# Designing a minibinder against HxsD

The target is the His-Xaa-Ser system protein HxsD from Flavobacteriales.

Target sequence: MLKIKLKLNISNLNAVLHVLDSYDNEFKGDNFAFKAILSISDDLYSKLLRKAITERKNDKIFTISFKYHEAYALEAILRHFISNADEAYSDPYVKNTAHVIANKIHQEL

Starting binder: MTPAQIVERAELKTFLSISEFLRVQLAKRAKRGSSLSPEEIERGFDYFDRGIAKAKELIREVES

Predicted structure:
């Protein structure tokens, strides 16, 4: 099975978790494509939180492997966050991490 | 405070803010249902709580 591999550190991973929670809080539409992504996003959150707990004492770069549909959904969520983050109140580190990670995923898709 | 200490404090405050947000959101997910088991949720709370405590400790050290 083809896997999309993403290299990041624990700080990057916490920022991605922040994005996933921000996305979860914002959705109120009745959009079929968004509902499909939202369903995947809960599984993504659980996967990534489990990884964060496993790597909690690791201060170096580690790898997370994604199935194609997971990587696709994660990029979509990250780019939604980038487009909808309030410039005045968004955390610059979280927004920058979202940009970097989304671009890395895009290069592998 | 030196420029290096100012940068370190800012980085720690960012980490603290993110961790506090994530701690609140995990509690919301636990209430509405999640694919995480109750044990995994408790480990998640412990993960965030330990990070928050450590960040606060390190901020105090930088500011002292």

None of these binders has been made or assayed, so every structure and binding effect here is a prediction.

## The two helices and their connecting loop

What happens if the starting binder takes I18A in helix 1, S35E in the loop and R43F in helix 2?

Prediction: The combination is computed to be strongly unfavorable, with no reliable bound structure. Ile18 originally rests against the target's Asn14, His18, Tyr93 and Val94, while Ser35 hydrogen-bonds to target Ser46 and Arg50. Either patch might be disturbed.

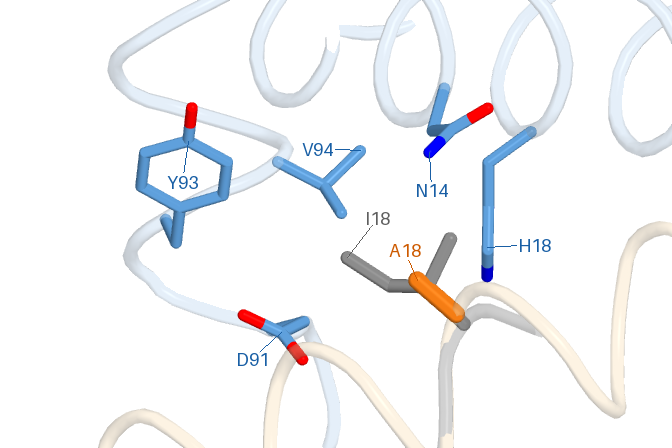
I18A overlaid on the earlier pose, with the old side chain gray, the new orange, and target residues including His18 and Tyr93 blue. Throughout, dashed lines are the polar contacts of just the one model drawn; the discussion ignores those that don't recur across predictions.

Does E40D, which shortens a helix 2 side chain but keeps its charge, matter?

Prediction: It is expected to hurt badly. Glu40 forms a salt bridge with the target's Arg50, and with aspartate no convincing complex emerges. The acid probably needs its full reach.

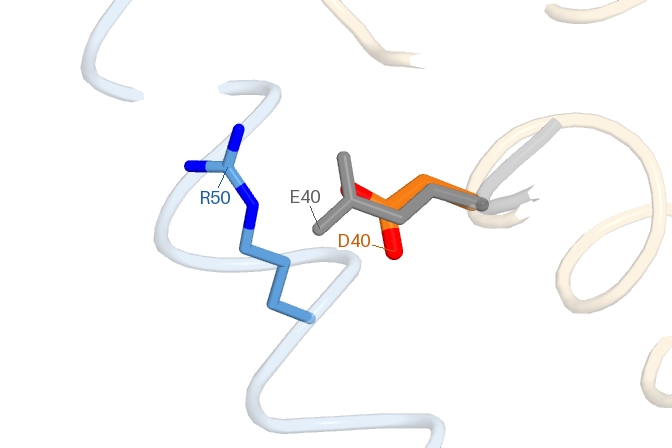
E40D overlaid on the earlier pose beside target Arg50.

What about changing an aromatic residue on each helix, with F21Y and F48I?

Prediction: This pair is computed to be very unfavorable and leaves the binder's placement uncertain. Phe21 lies against target His18 and Asp21, and Phe48 against target Leu49. The added hydroxyl or the lost ring could spoil that fit.

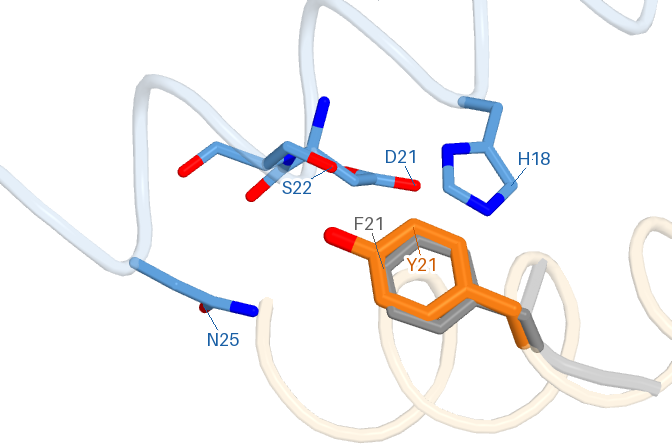
F21Y on the earlier pose, near target His18 and Asp21.

How does a candidate with I18V, L36H and R43V fare?

Prediction: These mutations are expected to hurt severely, and no dependable binding mode appears. Valine trims the side chain facing target His18, while histidine puts a polar ring where loop residue Leu36 nestles against target Ser46 and Arg50.

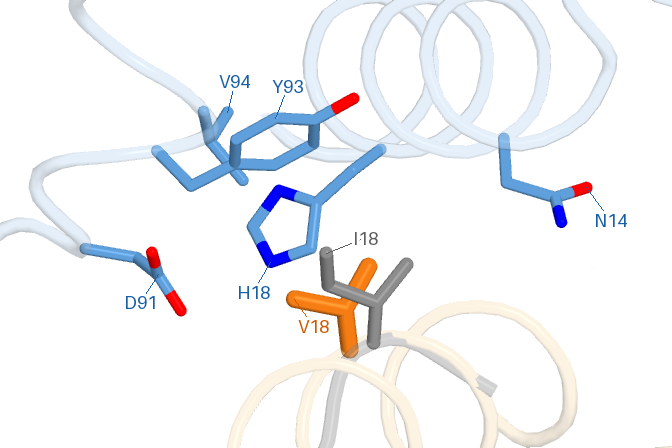
I18V on the earlier pose, among target Asn14, His18, Tyr93 and Val94.

Suppose helix 1 takes F21L, L26Y and R29L together?

Prediction: The result is computed to be highly unfavorable, without a credible complex. Leucine cannot replace Arg29's salt bridges to target Asp21 and Asp42. The binder also loses its Phe21 ring, and tyrosine may crowd target Leu49, which Leu26 touches.

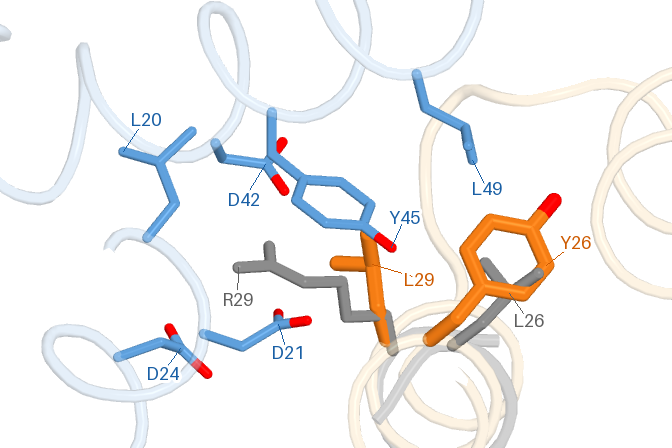
R29L and L26Y on the earlier pose, with target Asp21, Asp42, Tyr45 and Leu49.

What do L22A and R43L do?

Prediction: They are expected to hurt greatly. Alanine removes most of a side chain lying against target Asn14, Leu17 and His18, whereas Arg43 only grazes target Ile53. Without a trustworthy bound structure, the cause stays open.

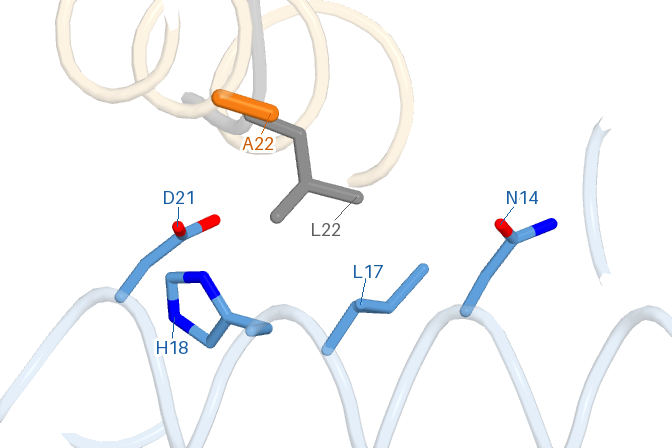
L22A beside target Asn14, Leu17, His18 and Asp21.

And S34T in the loop, paired with R43A?

Prediction: This candidate is computed to be strongly favorable and becomes the working design. Ser34 only brushes the target, but Thr34 hydrogen-bonds to its Asp42. Ala43 settles against target Ile53, plausibly a better partner for a methyl group than for a long, charged chain. Binder Gln25 loses its hydrogen bond to target Asn25. Neither mutation can be credited alone.

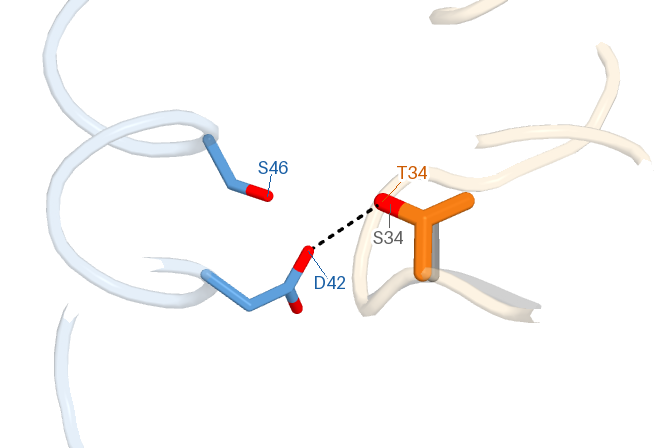
S34T with target Asp42 and Ser46.

What follows from adding F21H and L36N?

Prediction: They are expected to hurt considerably, leaving no well-defined complex. Both put polar groups into packing positions, where Phe21 meets target His18 and Asp21 and Leu36 meets target Ser46 and Arg50.

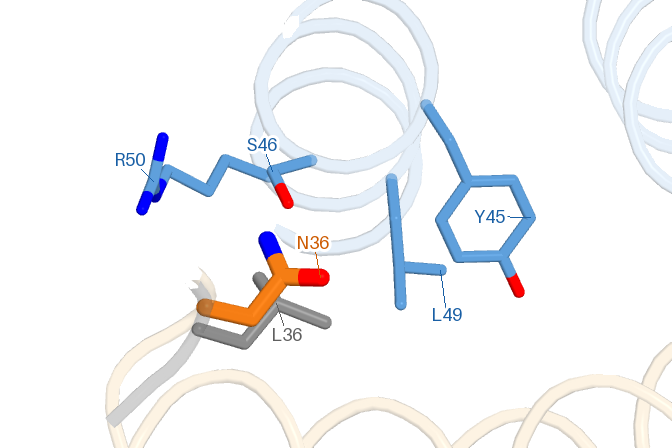
L36N on the earlier pose, near target Ser46, Leu49 and Arg50.

## Helix 1 opposite the target's His18

What if helix 1 receives T14Y, I18S and L22S?

Prediction: The trio is expected to help, and all three join the working design. Thr14 touches target Tyr93, whereas Tyr14 lies against target Asp91 and Pro92. Ser18 trades broad packing for a hydrogen bond to target His18, and Ser22 keeps only glancing contact. Binder Gln25 gains a hydrogen bond to the backbone of target Asp21. Small hydroxyl side chains may suit this fairly polar surface.

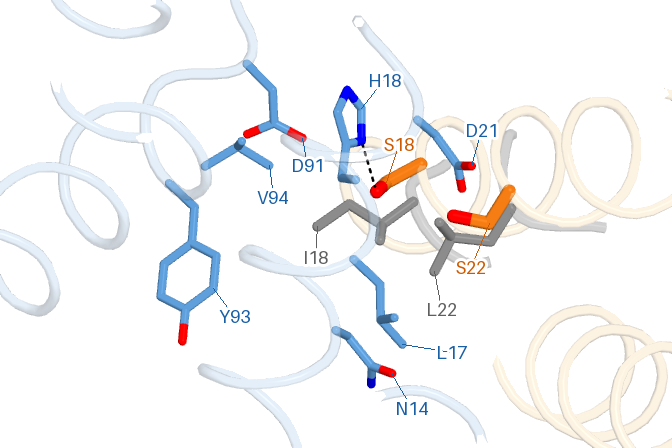
I18S and L22S facing target Asn14, Leu17, His18 and Asp21.

How does S18I do alongside R50E in the binder's helix 2?

Prediction: The pair is computed to be unfavorable. Ile18 touches target His18 without the hydrogen bond, and Glu50 skims target Arg56, where the binder's arginine has no lasting contact. Binder Tyr14 loses its packing with target Pro92, and binder Arg29 its salt bridge to target Asp21, which may contribute.

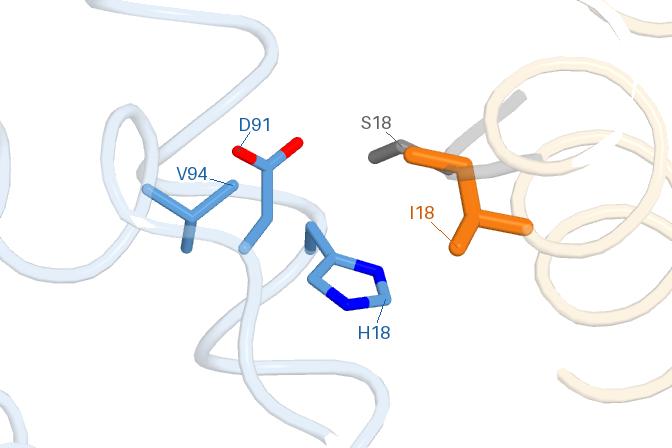
S18I with target His18, Asp91 and Val94.

What if S18I and S22L restore both original side chains while Tyr14 stays?

Prediction: The reversal is expected to hurt substantially. Packing against target Asn14, Leu17, His18 and Val94 returns, but the hydrogen bonds to target His18 and the Asp21 backbone disappear. With Tyr14 present, the serines are favored as a pair, so more hydrophobic contact need not mean better predicted binding.

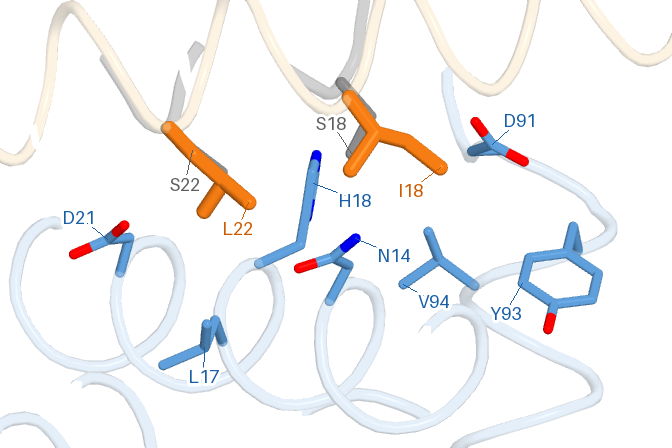
S18I and S22L against target Asn14, Leu17, His18 and Val94.

Where do S18Y and L36N lead?

Prediction: Together they are computed to be very unfavorable, with no reliable placement. Tyrosine may be too bulky where Ser18 bonds to target His18. However, L36N also appears in an earlier unfavorable pair, so losing the loop leucine could suffice.

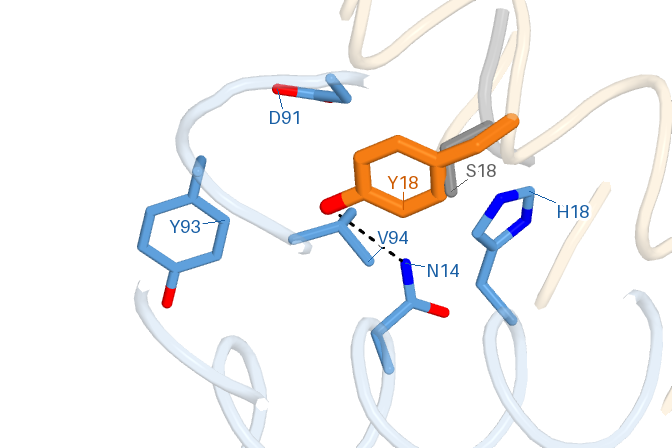
S18Y among target Asn14, His18, Asp91 and Tyr93.

## Around the target's Asp21

What is the effect of Q25R in helix 1 with Y47Q in helix 2?

Prediction: This is expected to hurt badly, and the binding mode becomes uncertain. Arginine replaces a glutamine bonded to the backbone of target Asp21. The binder also gives up Tyr47, which hydrogen-bonds to target Asn14 and lies across target Ala52, Ile53 and Arg56.

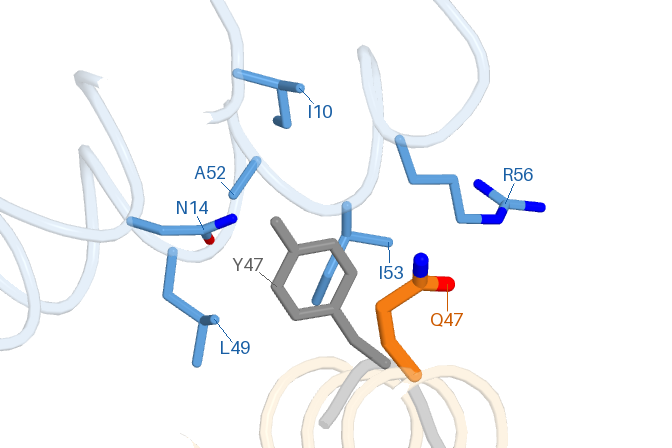
Y47Q on the earlier pose, near target Asn14, Ala52, Ile53 and Arg56.

Does shortening an amide side chain with Q25N change anything?

Prediction: The mutation is computed to be favorable and enters the working design. The new asparagine still rests against target Asp21 but lacks glutamine's hydrogen bond to that residue's backbone. The contacts do not explain the gain.

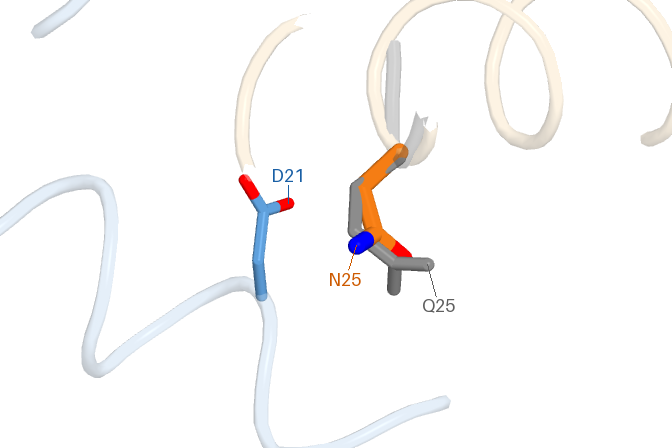
Q25N beside target Asp21.

What does R29L do on its own?

Prediction: It is expected to hurt severely, yielding no convincing complex. Arg29 bridges target Asp21 and Asp42, hydrogen-bonds to the backbone of target Leu20 and leans on target Tyr45. Leucine offers neither charge nor side-chain hydrogen bonds, which this acidic patch probably needs.

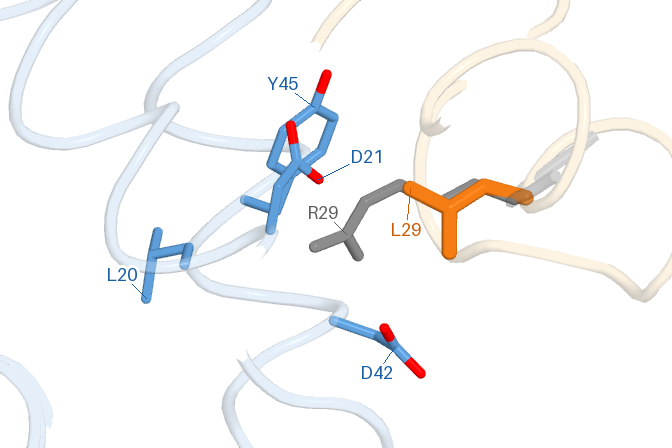
R29L on the earlier pose, with target Leu20, Asp21, Asp42 and Tyr45.

How about another positive charge on helix 1, through N25R?

Prediction: This is computed to be strongly unfavorable. Arg25 keeps asparagine's contact with target Asp21, bonds to its backbone and adds a salt bridge to target Asp24. Elsewhere, binder Tyr47 stops packing against target Asn14. The contacts give no clear reason for so large a penalty, and an extra salt bridge evidently guarantees nothing.

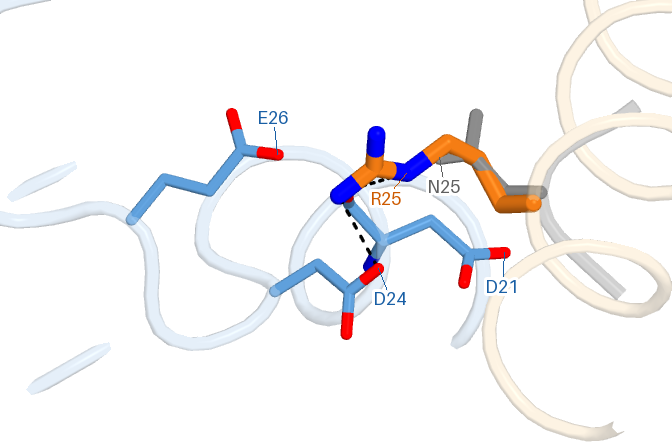
N25R near target Asp21, Asp24 and Glu26.

## Across the helices and into the loop

What comes of combining S18N with Y47F?

Prediction: The combination is expected to hurt greatly. Asn18 retains a hydrogen bond to target His18 and adds one to target Asp91. Phe47 exchanges contact with target Ile53 for Ile10 and, lacking a hydroxyl, cannot bond to target Asn14. That loss is a plausible cause, though Asn18 may share responsibility.

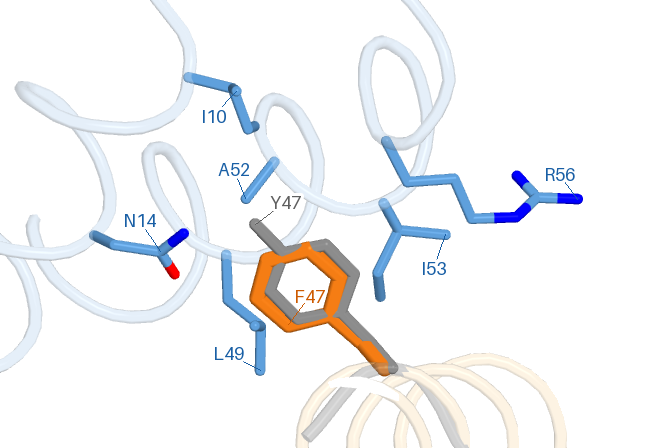
Y47F among target Ile10, Asn14, Ala52, Ile53 and Arg56.

And S22V with E40H?

Prediction: These are computed to be highly unfavorable, with no dependable bound structure. Valine adds a branched, nonpolar group where Ser22 scarcely meets the target. Histidine removes the acid paired with target Arg50, a likely cost given E40D.

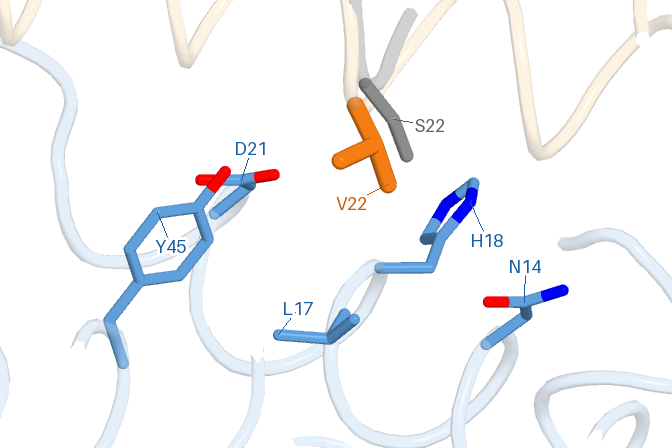
S22V near target Leu17, His18, Asp21 and Tyr45.

What does the loop mutation T34H bring?

Prediction: It is expected to hurt considerably. In the working design Thr34 only brushes target Ser46, and His34 makes no persistent contact. Although binder Ser22 and Arg32 gain hydrogen bonds, Arg29 loses its salt bridge to target Asp21, suggesting an indirect effect.

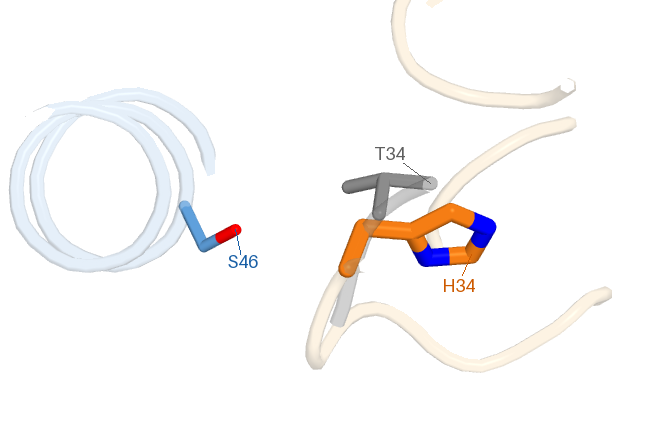
T34H beside target Ser46.

## The interface as a whole

The best design carries T14Y, I18S, L22S, Q25N, S34T and R43A, and is computed to be far more favorable than the start.

Final sequence: MTPAQIVERAELKYFLSSSEFSRVNLAKRAKRGTSLSPEEIEAGFDYFDRGIAKAKELIREVES

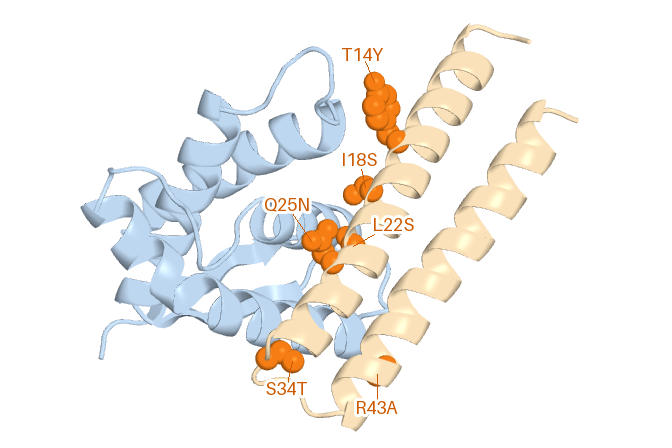
The final complex, with the target pale blue, the binder pale orange and side chains that differ from the start as orange spheres.

What, then, does HxsD want from a binder? The predictions favor two long, charged side chains, each supported by a single mutation: Arg29 at the target's Asp21 and Asp42, and Glu40 at the target's Arg50.

They also favor keeping the binder's hydrophobic Phe21, Leu26, Leu36 and Phe48, along with Tyr47, whose ring and hydroxyl both engage the target. The preferred helix 1 combines an aromatic Tyr14 with small, polar Ser18 and Ser22 near target His18. Thr34 in the loop accompanies a compact Ala43 against target Ile53. These preferences come from grouped mutations, so individual contributions are less certain.

At binder position 25, the predictions prefer a short, neutral asparagine to glutamine or arginine. They argue against shortening Glu40, replacing Arg29 with leucine, placing histidine at position 34, or restoring large hydrophobic residues at 18 and 22 alongside Tyr14.